Designing a minibinder against nuclear transport factor 2

A tryptophan on a β-strand was the landmark of this site on nuclear transport factor 2 from Agaricomycetes. Around it lay leucines, an isoleucine, a methionine and a proline, with charged residues nearby. The binder was a helical protein of 75 residues. All structures and outcomes here were computed, not measured, so each verdict on binding is a prediction drawn from a modelled interface.

Target sequence: MADEIAKQFVQYYYATFDQNRASLAPLYRPNSALTWEKDQFKGHEAIVEKLTSLPSGVVHQVSTLDAQPSNETVASILVMVTGALVIDDNQPMQFSQTFHLLPDGGSYYIFNDIFRLNLG

Starting binder: SAVAALREVAKGDDVVAVMREFVRLVRQLDADEAKKLKRAFVRIMREKERRSPDPKRVRRVMMIGIFAYKLIIGQ

In the starting model, the binder's fourth helix lay against the target's Trp36, Pro55, Ile87, Met93 and Leu117. From the second helix, binder Val23 touched target Leu119, and binder Arg27 formed a salt bridge with target Glu37. Each trial made one or two changes to the incumbent, the best binder up to that point.

1. The first trial changed arginine 60 to tryptophan and leucine 71 to tyrosine, both in the fourth helix. Arg60 had rested on target Gln91, while Leu71 had contacted the target's Pro55, Ile87, Met93 and Leu117 and made a backbone hydrogen bond with Trp36. The variant ranked far worse, and no reliable binding mode emerged. Tyrosine may have been too bulky or polar for this hydrophobic pocket, but the tryptophan could also have been responsible.

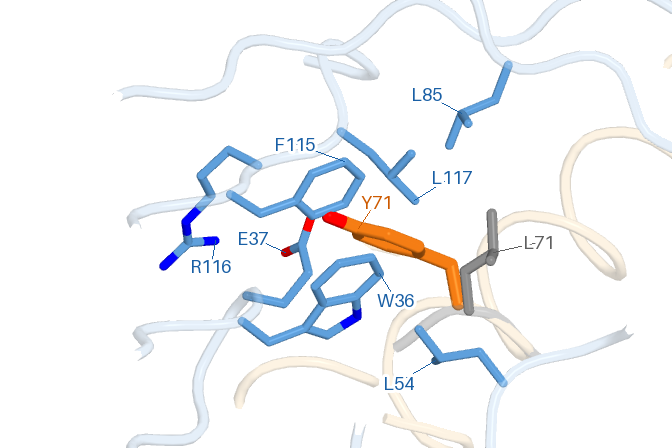
Leucine 71 to tyrosine, overlaid on the earlier pose near target Trp36, Leu85 and Leu117, with the old side chain gray, the new one orange and target residues blue. Throughout, dashed lines are the polar contacts of just the one model drawn; the text goes by what most predictions agree on, which may be fewer bonds.

2. Leucine 71 to lysine altered the same pocket residue on its own. The predicted effect was strongly negative, and the binder could not be placed with confidence. Burying a charge among nonpolar side chains costs it its surrounding water, which probably explained the loss.

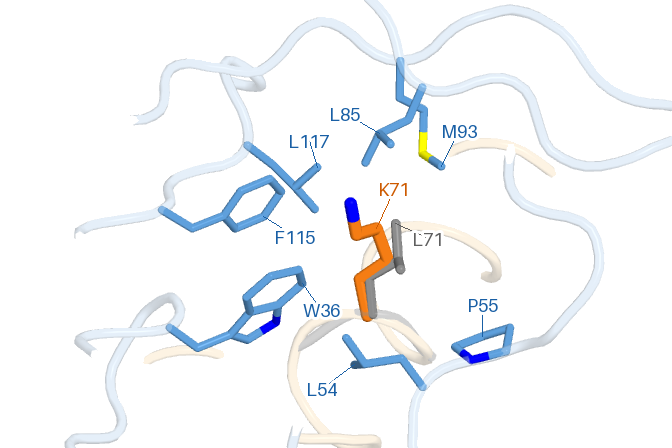
Leucine 71 to lysine, overlaid on the earlier pose among target Trp36, Pro55, Met93 and Leu117.

3. Isoleucine 73 to glutamate changed a residue in the binder's tail that had only grazed the target's Lys38 and Lys50. This was predicted to improve binding, and the variant became the incumbent. Glu73 formed a salt bridge with Lys38, and backbone hydrogen bonds appeared from binder Val26 to target Lys38 and from binder Gln75 to target Ser53. An acid evidently suited this positive edge of the site.

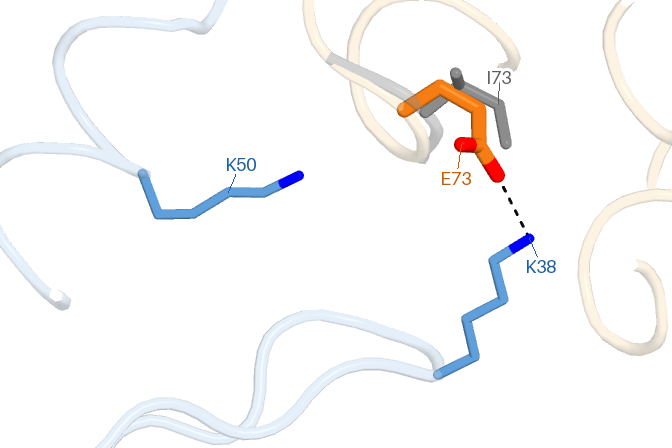
Isoleucine 73 to glutamate, beside target Lys38 and Lys50.

4. Glutamate 73 to arginine reversed the charge that had paired with target Lys38. The variant came out far behind in the prediction, with no dependable pose. Losing the salt bridge and placing a positive group near two target lysines was the likely cause.

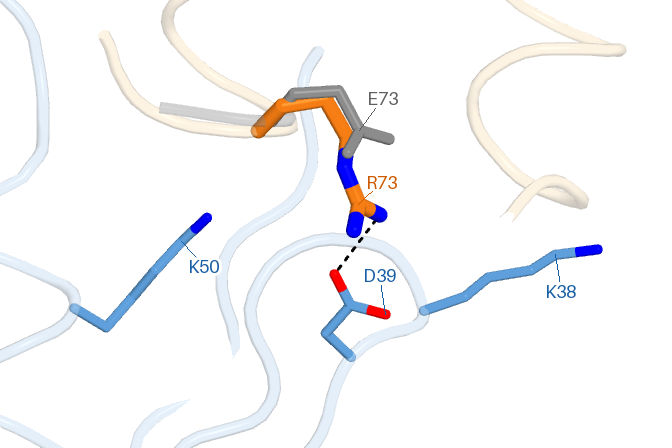
Glutamate 73 to arginine, near target Lys38, Asp39 and Lys50.

5. This trial combined aspartate 30 to glycine with phenylalanine 67 to methionine. Asp30, in a loop, had brushed target Lys38, and Phe67, in the fourth helix, had lain on target Ile87 and Met93. The result was a better predicted binder, and both changes were kept. Gly30 made no lasting contact. Met67 touched Ile87, Met93 and also target Asn90, while binder Leu71 lost contact with target Pro55. A flexible methionine may have fitted this surface more easily than a ring, though neither change was tested alone.

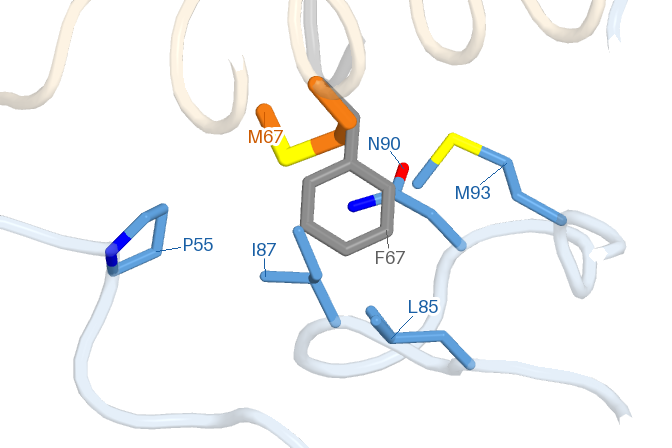
Phenylalanine 67 to methionine, against target Ile87, Asn90 and Met93.

6. Methionine 67 to isoleucine was paired with leucine 71 to phenylalanine. Met67 had covered the target's Ile87, Asn90 and Met93, and Leu71 its Leu85, Ile87, Met93 and Leu117. The pair ranked worse. Ile67 kept the same partners, while Phe71 left Met93 and reached target Trp36, Pro55, Val58 and Phe115. Wider contact thus did not guarantee a better prediction, perhaps because the ring or the branched isoleucine fitted awkwardly.

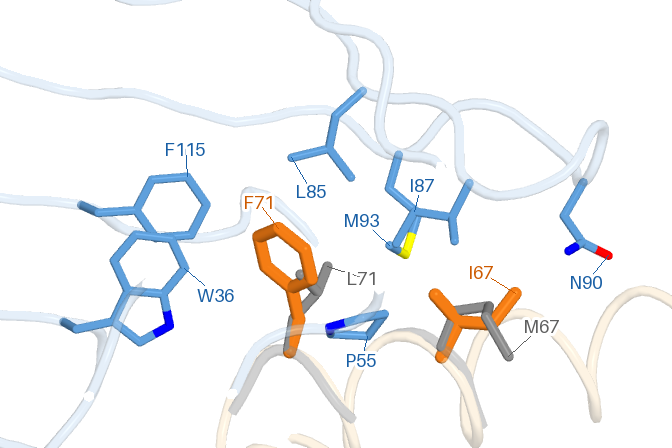
Leucine 71 to phenylalanine and methionine 67 to isoleucine, near target Trp36, Ile87, Met93 and Phe115.

7. Alanine 68 to glycine removed a methyl group that had lightly touched the target's Met93, Leu117 and Leu119. It was predicted to impair binding. Gly68 had the same faint contacts, so they offered little explanation. Glycine tends to destabilize helices and may have loosened the fourth one.

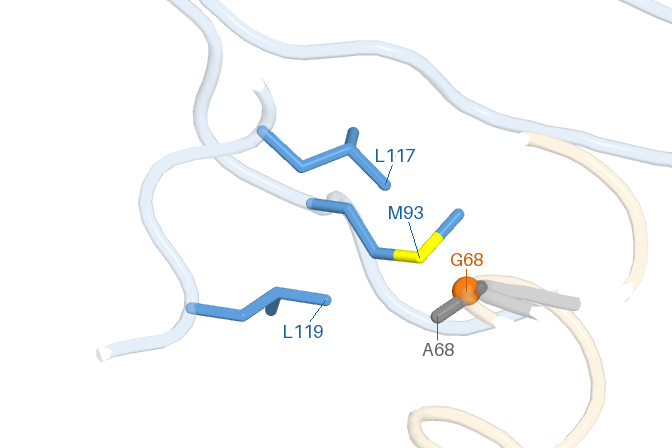
Alanine 68 to glycine, facing target Met93, Leu117 and Leu119.

8. Arginine 60 to phenylalanine came with methionine 67 to glutamine. The old residues had met target Gln91 and the patch around target Ile87 and Met93, respectively. The predicted effect was sharply negative, and the model gave no trustworthy arrangement of the complex. A polar amide may have been a poor match for that largely nonpolar patch, although the loss of Arg60 could also have mattered.

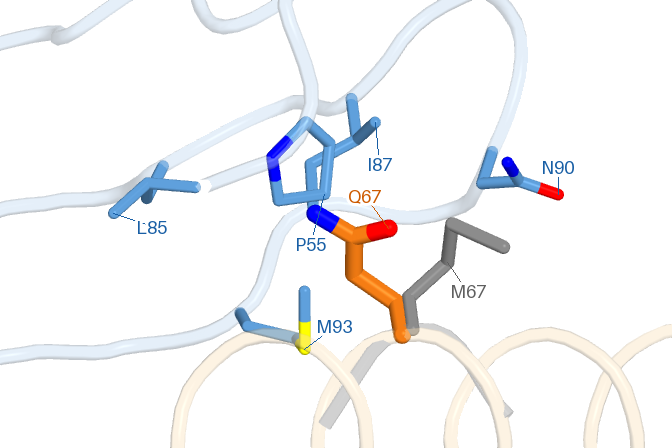
Methionine 67 to glutamine, overlaid on the earlier pose near target Ile87, Asn90 and Met93.

9. Valine 42 to glutamate, in the third helix, accompanied leucine 71 to methionine. Val42 had made no consistent target contact, whereas Leu71 had sat against the target's Leu85, Ile87, Met93 and Leu117. The variant came out ahead in the prediction, and both changes were carried forward. Glu42 also stayed clear of the target. Met71 kept Leu85, Ile87 and the backbone hydrogen bond with Trp36, and traded Met93 and Leu117 for packing against target Trp36, Leu54 and Pro55. Its unbranched chain plausibly reached further into the pocket, but an indirect contribution from Glu42 could not be excluded.

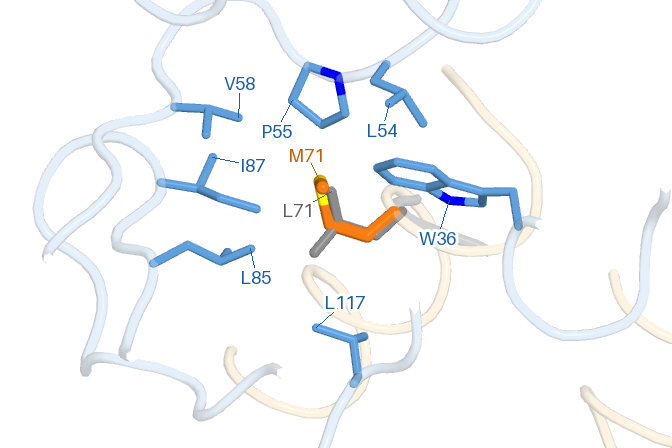
Leucine 71 to methionine, among target Trp36, Leu54, Pro55, Leu85 and Ile87.

10. Methionine 67 to leucine was tried with isoleucine 72 to tyrosine. Met67 had lain on the target's Ile87, Asn90 and Met93, while Ile72 had leaned on target Glu37 and made a backbone hydrogen bond with target Lys50. This was a much poorer predicted binder. Both positions kept their partners, and Tyr72 added target Leu117. However, binder Met71 exchanged target Leu85 for Leu117, and binder Ile64 lost target Gln91. Either change might have nudged the helix out of its preferred seat.

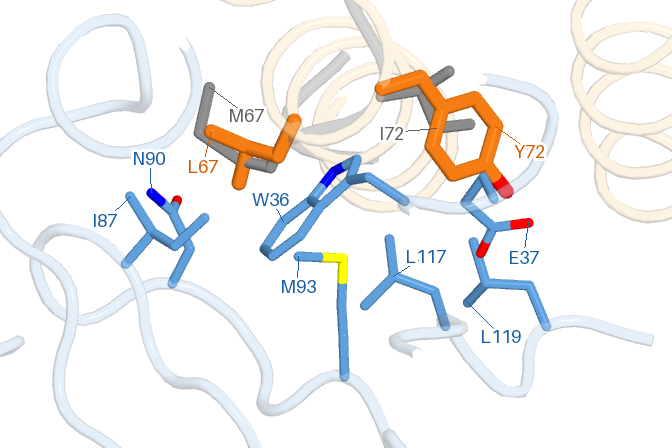
Isoleucine 72 to tyrosine and methionine 67 to leucine, near target Glu37, Ile87, Met93 and Leu117.

11. Leucine 29 to isoleucine and glutamate 73 to serine altered two partners of target Lys38, held by a backbone hydrogen bond and a salt bridge, respectively. The variant ranked worse. Ile29 only skimmed Lys38, and Ser73 only skimmed target Lys50. Binder Val26 also lost its bond to Lys38, binder Arg27 its bond to target Gly120, and binder Ile64 its contact with target Met93. The weakened network around Lys38 probably contributed.

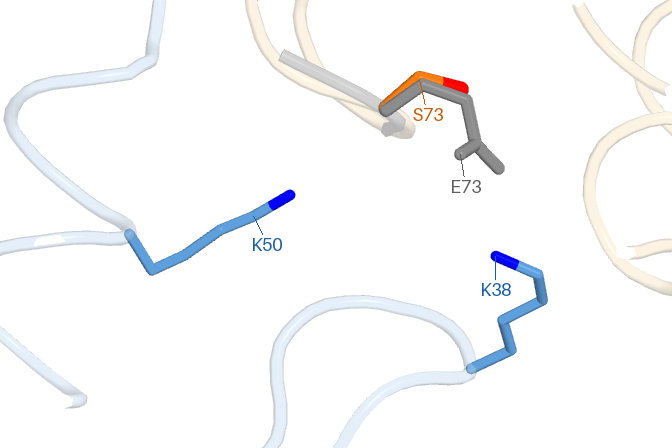
Glutamate 73 to serine, beside target Lys38 and Lys50.

12. Arginine 60 to histidine was combined with alanine 68 to valine. Arg60 had contacted target Gln91, and Ala68 had been just within reach of target Met93, Leu117 and Leu119. The changes were predicted to impair binding severely, and the binder shifted position. His60 now touched the target's Ile5 and Ala75 and hydrogen-bonded to its Tyr108, while Val68 met its Tyr12. Binder Val23 and Ile64 lost their original contacts. Valine may have been too large for the original seat, but its effect could not be separated from that of histidine.

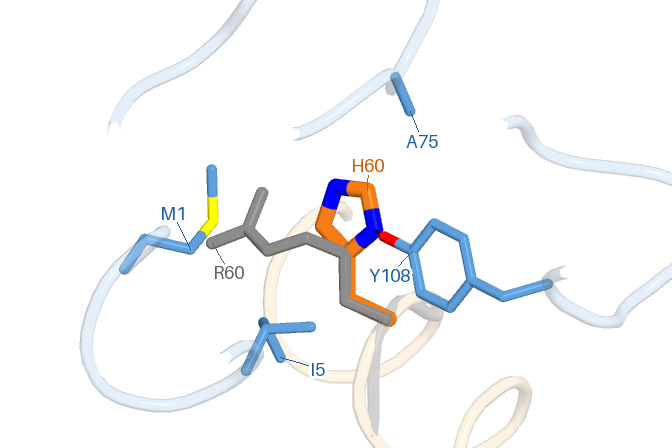
Arginine 60 to histidine, with the old binder overlaid on the new pose near target Ile5, Ala75 and Tyr108.

13. Methionine 71 to leucine went with glutamate 73 to methionine. Met71 had filled the pocket by target Trp36, and Glu73 had paired with target Lys38. The variant fell far behind in the prediction. Leu71 returned to its earlier contacts, giving up packing on target Trp36, Leu54 and Pro55, and Met73 hardly reached the lysines. Binder Val26 lost its bond to Lys38, and binder Ile64 left target Met93. Different pocket packing and the missing salt bridge may both have counted.

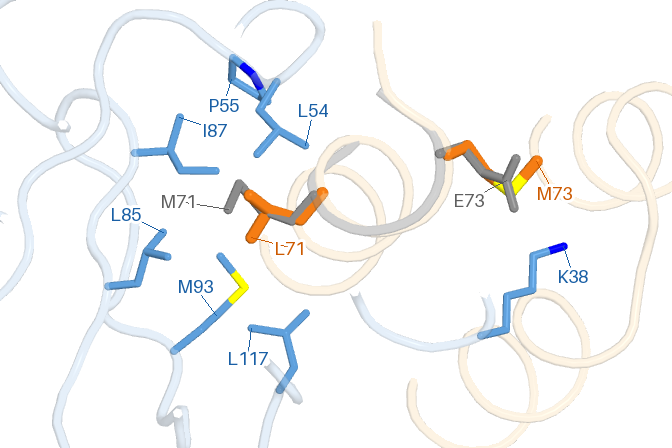
Methionine 71 to leucine and glutamate 73 to methionine, near target Lys38, Leu54, Pro55 and Leu117.

14. Valine 26 to phenylalanine, in the second helix, was paired with arginine 60 to aspartate. Val26 had made a backbone hydrogen bond with target Lys38, and Arg60 had rested on target Gln91. The predicted effect was negative. Phe26 only grazed Lys38, and Asp60 had no stable partner. Binder Ile72 gained target Leu117, but binder Arg27, Leu29 and Ile64 lost contacts with target Gly120, Lys38 and Met93, respectively. The ring may have disturbed the approach to Lys38, or the short aspartate may have left the fourth helix less supported.

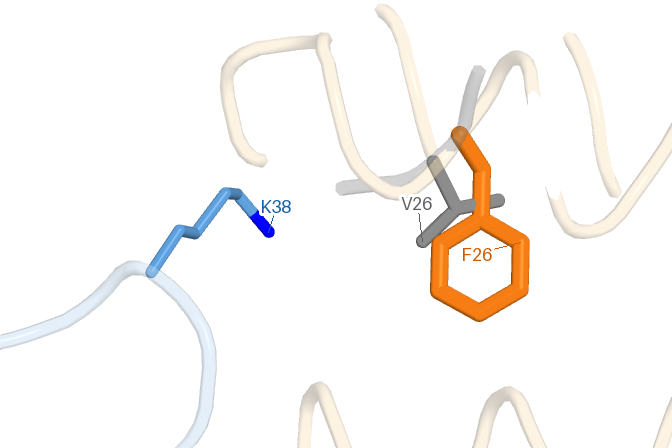
Valine 26 to phenylalanine, beside target Lys38.

15. Methionine 71 to glutamine put an amide of similar length in place of the side chain that had touched the target's Trp36, Leu54, Pro55, Leu85 and Ile87. It ranked far worse and yielded no convincing pose. Together with the lysine trial, this suggested that a long, flexible side chain also had to be nonpolar to suit the pocket.

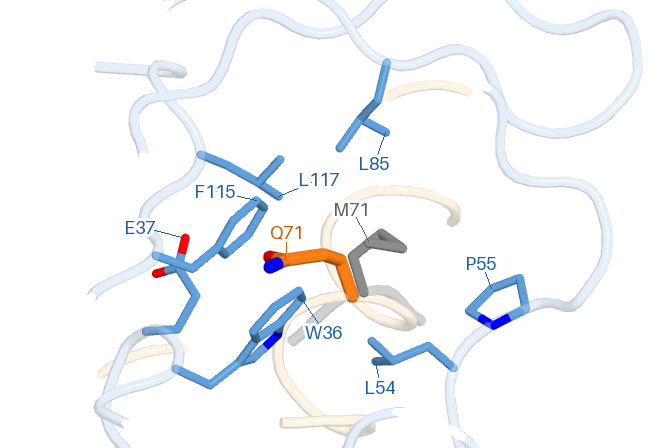
Methionine 71 to glutamine, overlaid on the earlier pose among target Trp36, Leu54, Pro55 and Leu85.

16. Isoleucine 72 to glutamine came with glutamine 75 to phenylalanine. Ile72 had contacted target Glu37 and Lys50, while the terminal Gln75 had lain on target Pro55 and shared a backbone hydrogen bond with target Ser53. The outcome was a far poorer predicted binder whose placement was uncertain. With no reliable contacts to inspect, the cause remained unclear.

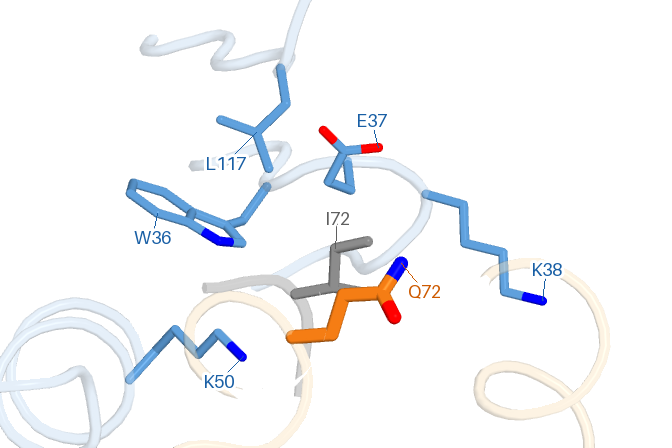
Isoleucine 72 to glutamine, near target Trp36, Glu37, Lys50 and Leu117.

17. Arginine 20 to leucine, in the second helix, was joined by alanine 68 to aspartate. Both old residues had lightly touched target Leu119, and Ala68 also target Met93 and Leu117. The pair was predicted to impair binding greatly, and no credible complex formed in the model. A carboxylate facing these nonpolar residues was a likely cause, although Leu20 was never tested separately.

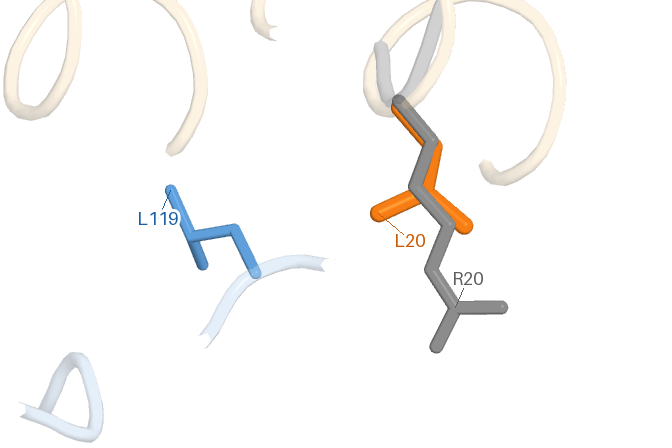
Arginine 20 to leucine, overlaid on the earlier pose beside target Leu119.

The best design overall came from trial 9. It ranked far better than the start and had a confidently predicted interface. It carried aspartate 30 to glycine, valine 42 to glutamate, phenylalanine 67 to methionine, leucine 71 to methionine and isoleucine 73 to glutamate.

Final binder: SAVAALREVAKGDDVVAVMREFVRLVRQLGADEAKKLKRAFERIMREKERRSPDPKRVRRVMMIGIMAYKMIEGQ

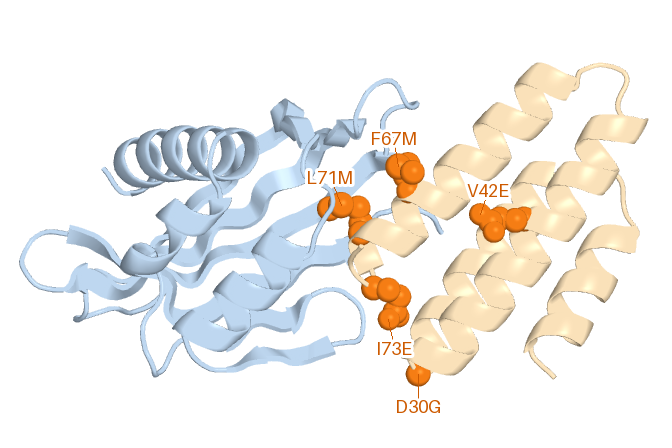
The final complex, with the target pale blue, the binder pale orange and side chains that differ from the start as orange spheres.

For this target, the predictions favored a hydrophobic helix face with an acid at its edge. Binder position 71 called for a flexible, nonpolar side chain in the pocket by target Trp36, and position 73 for a negative charge to meet target Lys38. The best design used methionine at both 71 and 67, the latter over target Ile87 and Met93, though each arrived alongside another change. Alanine was the preferred residue at 68.

The predictions also supported keeping binder Arg60 on target Gln91 and binder Ile72 on target Glu37, although these were only changed in pairs. Binder Val23, Arg27 and Ile64 and the backbone bonds from Val26 and Leu29 to target Lys38 further supported the modelled interface. The clearest things to avoid were a charge or polar amide at 71, a positive charge at 73 and glycine at 68. Aromatic rings at 71 and larger residues at 68 also fared poorly, on the weaker evidence of paired changes.